Designing a minibinder for an actinomycete antibiotic biosynthesis monooxygenase

Target sequence: MSTLTLNVRFTAKPGREAELRDLLQGMIEPTLAESGCIRYELYLHPTDPSRMVLLEEWADADALDAHFRTPHLRALATAFQEVLVEPFQLRRFTEIE

Starting binder sequence: GYESVKIIFAPDPKSKEVVVIIQFFKKDGTATVYFLPVPKSKITPEDYKKKSSPELAEKLLNQ

This is the structural model for those sequences.
């Protein structure tokens, strides 16, 4: 059974780091409650407070697509535009062999 | 350059806006992901069918 692992990189605007952190922390509980969510962990850069990563694991691509349509993620659209220096970067990993 | 695009429409029945998720996939396996609140009036019924259109993605981003 093949799952979908993601590395999602966020970079906050100067002065908006705590706000971004709080937004992403608030995503954890409702996202873990989604039936297709296997893992959803927030990591902070040790010396650059603007840089944050979500390590995510999803049952399949359909579960990830459903995640993008959730009310809790949709509610963050405007806030992301205001606090991110650039659109977030998503890297998808698939199992080889 | 981008190899492909994926567009997801996430409407909210309580809002006049649709959140449009636009994913631009690069050759190296990364995607740049935009979360755009877009007024429903700016999205045509035909647009909802164009989930892989680079032209629609650029139109929505340049609003």
């Amino acid at each position: 059974m093949s799952t979908l692992t993601l590395n999602v990189r966020f970079t906050a605007k100067p002065g908006r780091e705590a706000e971004l952190r709080d937004l992403l922390q608030g995503m954890i509980e409702p996202t873990l409650a989604e039936s297709g969510c296997i893992r959803y962990e927030l990591y902070l850069h040790p010396t650059d407070p603007s840089r944050m990563v979500l390590l995510e694991e999803w049952a399949d691509a359909d579960a990830l697509d459903a995640h993008f349509r959730t009310p809790h993620l949709r509610a963050l659209a405007t806030a992301f535009q205001e606090v991110l220096v650039e659109p977030f970067q998503l890297r998808r990993f698939t199992e080889i062999e | 350059g981008y190899e492909s695009v994926k567009i997801i429409f996430a409407p909210d029945p309580k809002s006049k806006e649709v959140v449009v998720i636009i994913q631009f996939f690069k050759k190296d396996g990364t995607a740049t992901v935009y979360f755009l609140p877009v007024p429903k009036s700016k999205i045509t019924p035909e647009d909802y069918k164009k989930k892989s259109s680079p032209e629609l993605a650029e139109k929505l981003l340049n609003q």

The target is an antibiotic biosynthesis monooxygenase from Actinomycetes, possibly a single domain of it. The site combines a helical stretch, from D65 to Q81, with the loop residue P87 and a strand running from F88 to R91. The third strand of the 63-residue binder pairs with this target strand through backbone hydrogen bonds, while its first two strands face the helical stretch. Every residue numbered 65 or higher belongs to the target.

All structures and effects on binding here are computed rather than measured, reflecting how a structure prediction model judges the interface. Each design makes one or more replacements in the baseline, the best binder so far, which at first is the starting sequence.

1. What does L36->F do in the binder's third strand? Prediction: It is expected to boost binding. Leucine only grazes target Q81, whereas phenylalanine rests against it, perhaps because the ring offers a broader surface. Binder F35 also trades target F68 for L76, P37 loses its packing with Q81, and P11 loses a backbone hydrogen bond to R74, so the cause is uncertain. This design becomes the baseline.

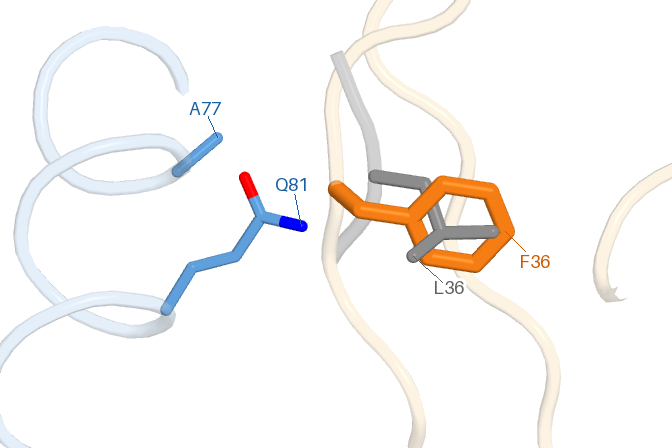
L36->F beside target A77 and Q81, with the old side chain gray, the new one orange and target residues blue. Here and below, any dashes link polar atoms that lie close in one sampled model; the description keeps to bonds found in a majority of the models.

2. How does Y34->L fare on the same strand? Prediction: It scores below the baseline. Both side chains lie against target P87, and the design even adds contacts from binder P11 to R74 and A31 to L90. An aromatic face may suit the proline ring better than a branched chain does, although the contacts alone do not explain the drop. Y34 stays.

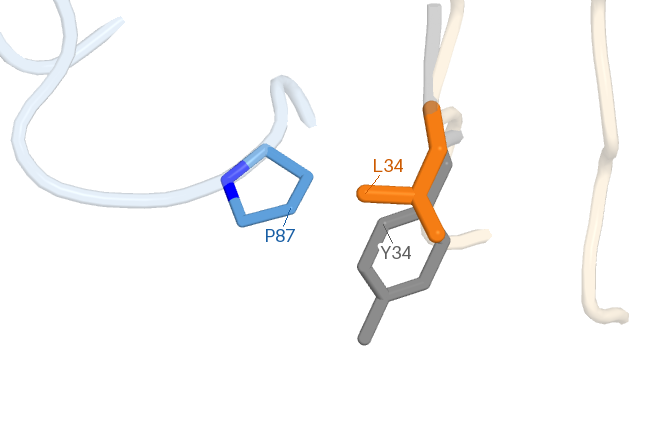
Y34->L beside target P87.

3. What follows from V33->I, which adds one carbon in the paired strand? Prediction: The design is less likely to bind, by the model. Isoleucine keeps valine's backbone hydrogen bond with target F88 and its packing against F88 and L90, but binder F35 loses L76 as P11 regains its bond to R74. The extra bulk may shift the neighboring fit. Valine is retained.

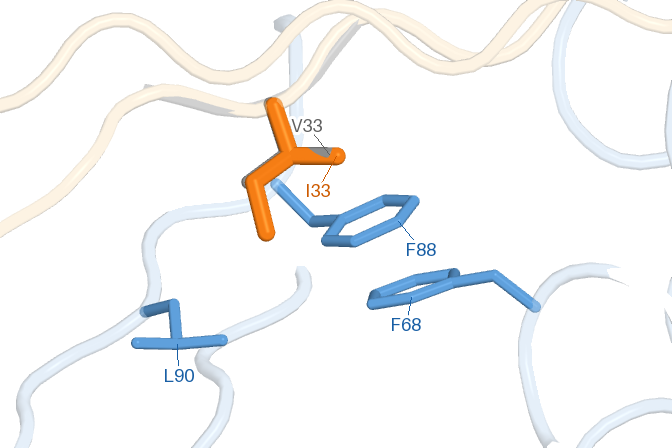
V33->I among target F68, F88 and L90.

4. What about A31->L, earlier in that strand? Prediction: It is expected to diminish binding. Leucine preserves alanine's backbone hydrogen bond with target L90 and adds packing against L90 and R92, while binder F35 again loses L76. More contact at one end of the strand may come at the expense of fit farther along. The baseline keeps A31.

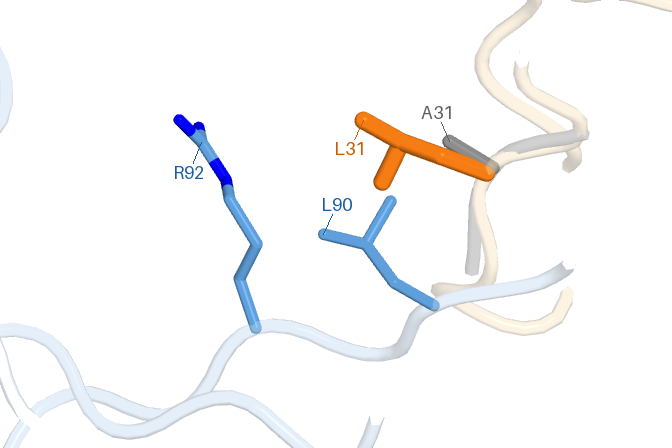
A31->L beside target L90 and R92.

5. How does F35->M compare, where the third strand faces a hydrophobic pocket? Prediction: It scores above the baseline. Methionine gives up target L76 but still meets L73, A77, F80 and F88, and binder P11 recovers its backbone hydrogen bond to R74. A flexible nonpolar chain plausibly settles into this pocket more easily than a rigid ring. M35 is carried forward.

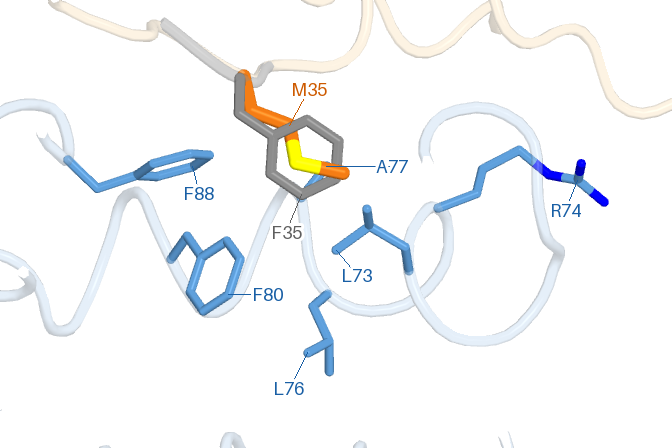
F35->M with target L73, R74, L76, A77, F80 and F88.

6. What happens when T32->E puts an acid on the third strand? Prediction: Modelled binding is about unchanged. Threonine touches target P87 and Q89 and hydrogen-bonds to Q89. Glutamate keeps only P87, and binder M35 loses contact with F88. The Q89 bond therefore seems to contribute little, as is common for polar contacts that compete with water. The replacement is not adopted.

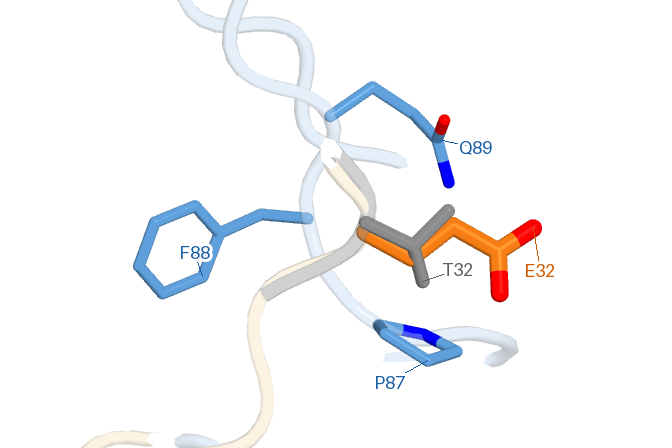
T32->E near target P87, F88 and Q89.

7. What is the effect of P37->V, late in the third strand? Prediction: By the model, binding becomes less likely. Proline lightly brushes target A77, T78 and Q81, and valine brushes just the first two. Elsewhere, binder I8 loses R69 while A10 gains R74. With so little direct contact, proline may matter for the way it restrains the backbone. It remains in place.

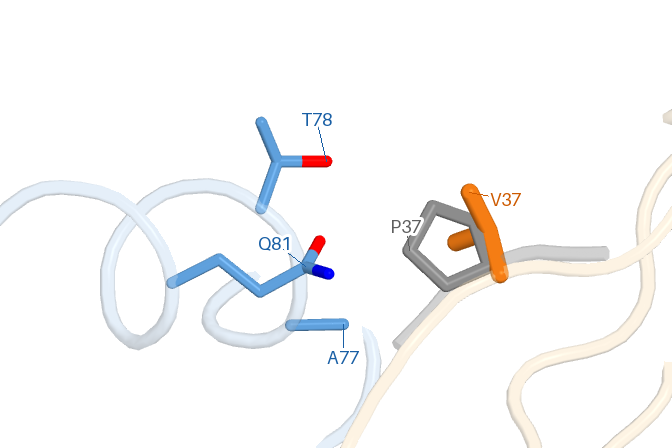
P37->V near target A77, T78 and Q81.

8. How does the second-strand replacement Q23->F turn out? Prediction: A boost in binding is expected. Glutamine hardly reaches target F68, but phenylalanine packs against it, with no other contacts changing. Placing a nonpolar ring beside the target's ring probably buries that surface better than a polar amide can. F23 joins the baseline.

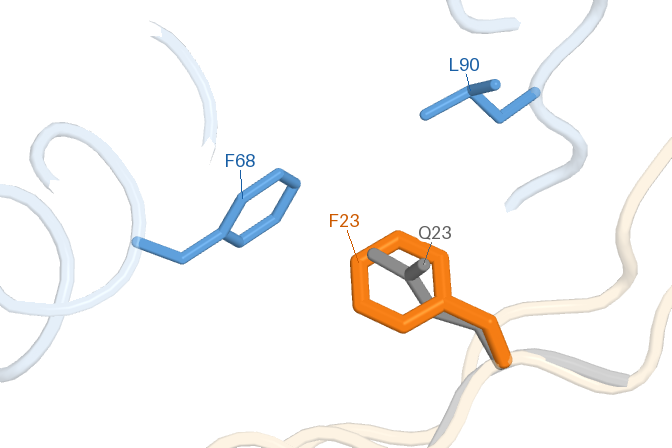
Q23->F beside target F68 and L90.

9. What does P13->E do in the loop after the first strand? Prediction: It scores about level with the baseline. Neither proline nor glutamate makes a lasting contact with the target, which may be why the added charge and backbone freedom make little difference. P13 is kept.

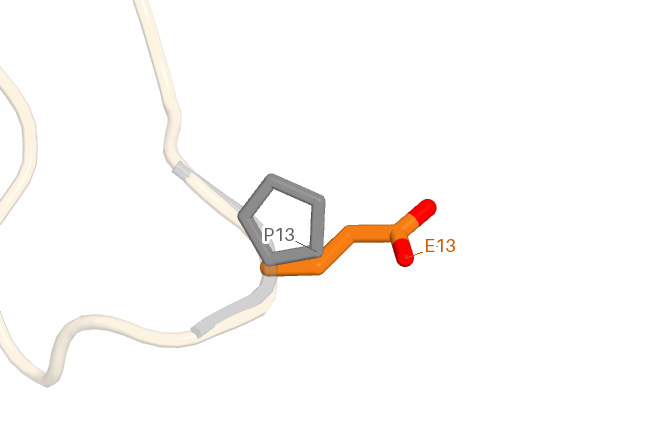
P13->E, with no target residue close enough to show.

10. What comes of K26->Y + T44->S, in the second strand and a later loop? Prediction: Computed binding stays much the same. Neither position engages the target steadily, before or after. Binder D28 picks up a backbone hydrogen bond to target R91, without evident benefit. Neither replacement is carried forward.

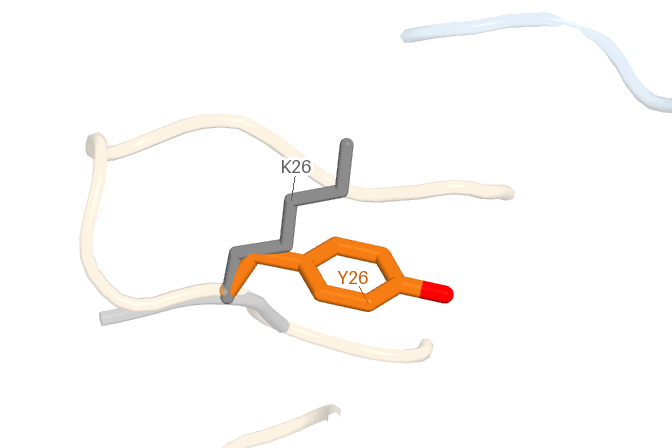
K26->Y, with no target residue near enough to draw.

11. How does P11->A + V33->I fare, changing a loop and the paired strand? Prediction: It scores far below the baseline. Alanine lacks proline's backbone hydrogen bond to target R74, and binder D12 stops packing against that arginine. I33 keeps the F88 contacts and adds L90. Since V33->I alone costs less in design 3, a loosened loop may add to the harm, but the baselines differ and P11->A is not tested alone. Both are discarded.

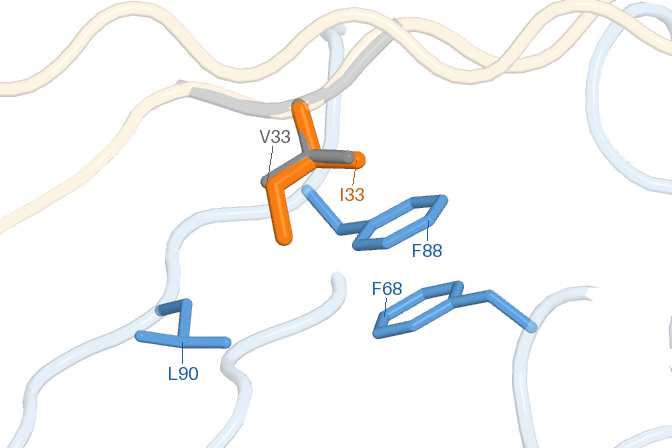
V33->I with target F68, F88 and L90.

12. What happens when T32->R puts a positive charge on the third strand? Prediction: The design is about as likely to bind as the baseline, by the model. Arginine only skims target P87 and F88, giving up threonine's packing and its hydrogen bond to Q89. As with glutamate, this suggests that little depends on this side chain. The baseline is unchanged.

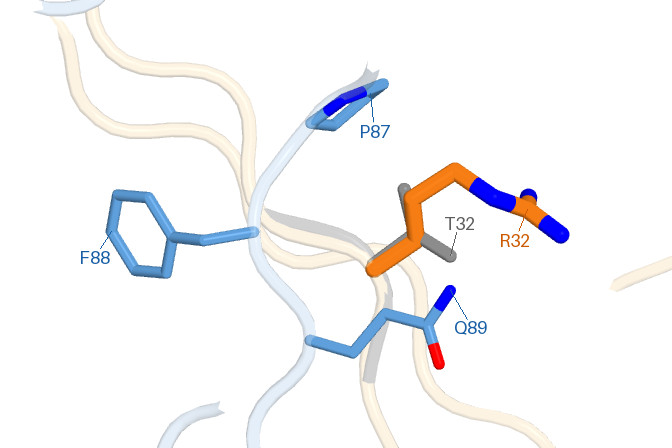
T32->R near target P87, F88 and Q89.

13. What about I21->A + T32->R, on the second and third strands? Prediction: The pair is expected to boost binding. Alanine still touches target F68, and arginine again makes only glancing contact. Binder M35 now reaches F68, A10 meets R74, and D28 forms a salt bridge with R91. Because T32->R alone is neutral on the same baseline, the gain points to I21->A, alone or in concert with it. A smaller side chain may let the sheet settle around F68. Both replacements enter the baseline.

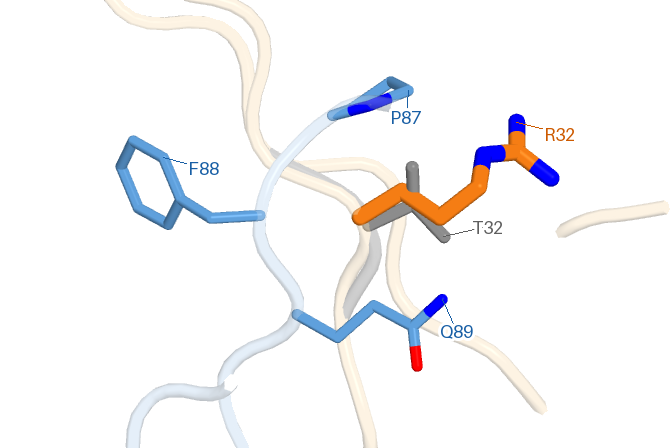
T32->R, one of the paired replacements, near target P87, F88 and Q89.

14. How does K6->V affect the first strand's side of the interface? Prediction: It diminishes modelled binding. Lysine forms a salt bridge with target D65, whereas valine finds no stable partner. Binder I8 also loses D65, and M35 loses A77. The long, positive side chain appears to tether this edge of the binder, and K6 stays.

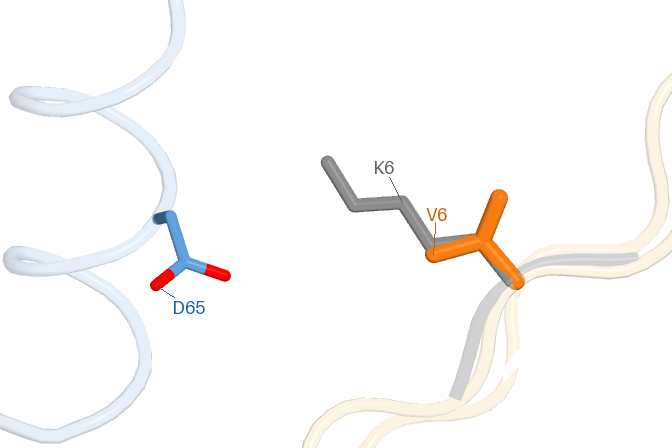
K6->V beside target D65.

15. What results from A10->Y, farther along the first strand? Prediction: The design is far less likely to bind, by the model. Alanine sits against target R69 and R74. Tyrosine lies against F68 and R69 and makes a backbone hydrogen bond to R74, but binder K6 loses its salt bridge and I8 loses both D65 and F68. The large ring probably pushes the strand out of position. A10 is retained.

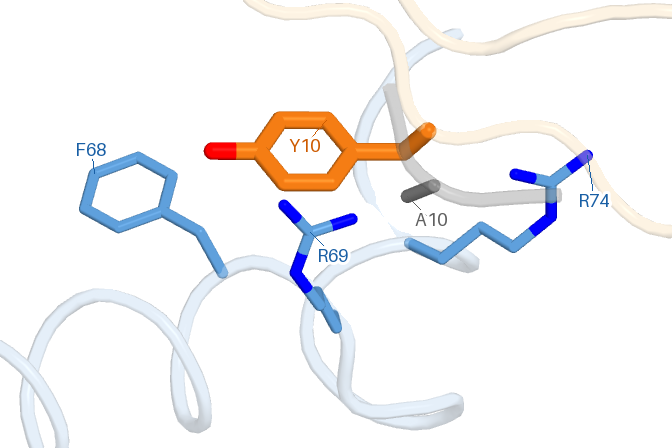
A10->Y among target F68, R69 and R74.

16. What does F36->L do by restoring the starting residue? Prediction: It scores roughly even with the baseline. Packing against target Q81 gives way to faint contact with A77 and Q81, and binder D28 loses its salt bridge with R91. The ring's advantage in design 1 thus seems to depend on the surrounding sequence, which has since changed. The baseline keeps F36.

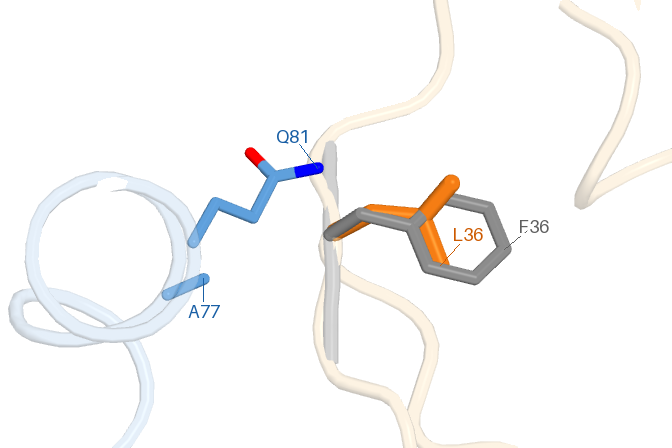
F36->L beside target A77 and Q81.

17. How does P45->D fare in the binder's first helix? Prediction: Expected binding is essentially unchanged. Neither residue holds any steady contact with the target, and the rest of the interface stays as it is, consistent with a position outside the binding surface. P45 remains.

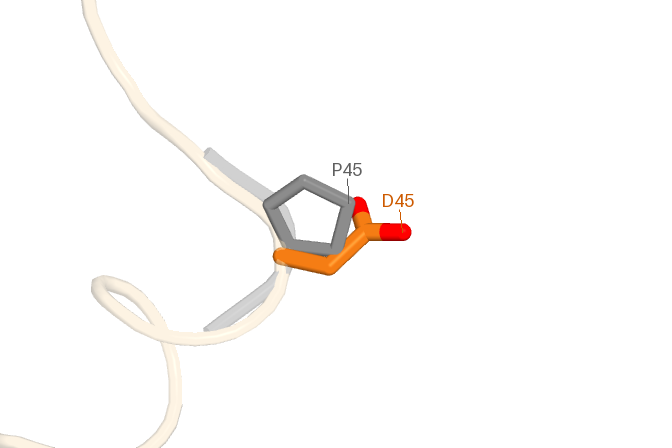
P45->D, with no target residue within drawing range.

18. What follows from Y34->F + F36->Y, which moves a hydroxyl along the third strand? Prediction: The design scores below the baseline. Position 34 still rests on target P87 and position 36 on Q81, so the contacts offer no explanation, and neither replacement can be singled out. Both are dropped.

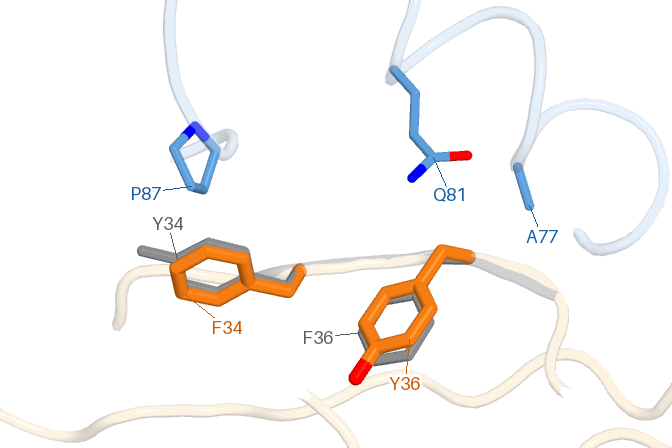
Y34->F + F36->Y with target A77, Q81 and P87.

19. What is the effect of F9->G in the first strand? Prediction: It is expected to diminish binding greatly. Phenylalanine only grazes target R69, and glycine only grazes R74, yet the neighbors rearrange. Binder A10 loses R69 and R74, I8 loses D65 while gaining a backbone hydrogen bond to R69, and K6 ends up near the like-charged R69. Glycine is a poor strand former, so F9 probably supports the shape that presents these residues. F9 stays.

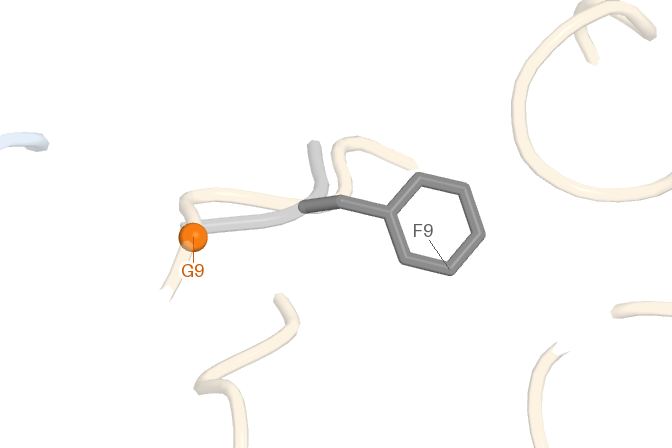
F9->G, with the old binder laid onto the new pose and no target residue close enough to show.

The best binder overall is design 13, which carries I21->A + Q23->F + T32->R + F35->M + L36->F. It scores far above the starting sequence, and its interface is predicted with confidence.

Final binder sequence: GYESVKIIFAPDPKSKEVVVAIFFFKKDGTARVYMFPVPKSKITPEDYKKKSSPELAEKLLNQ

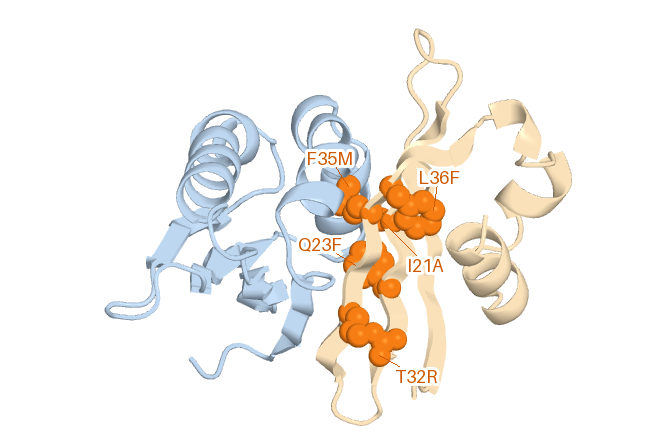
The final complex, with the target pale blue, the binder pale orange and side chains that differ from the start as orange spheres.

Against this target, the predictions favor a binder strand whose backbone pairs with target L90 and F88 through compact residues, A31 and V33. Along that strand they favor tyrosine at 34 against P87, flexible methionine at 35 in the pocket formed by F68, L73, A77, F80 and F88, and proline at 37. Target F68 is best served by a ring at binder position 23 and, apparently, a small residue at 21. Phenylalanine at 36, against Q81, helps in one setting but matters little in another.

Around this nonpolar center, the favored design meets charge with opposite charge: binder K6 with target D65, D12 with R74, and D28 with R91. Only the first pairing is tested directly, and the last can lapse with little effect. The design also keeps a small A10 against R69 and R74, the P11 backbone bond to R74, and F9 as a likely structural support. Binder positions 13, 26, 32, 44 and 45 tolerate the replacements tried.

The predictions argue against added bulk at binder positions 10, 31 and 33, even when it creates new contacts, and against removing the charge at 6, the aromatic ring at 34 or the side chain at 9.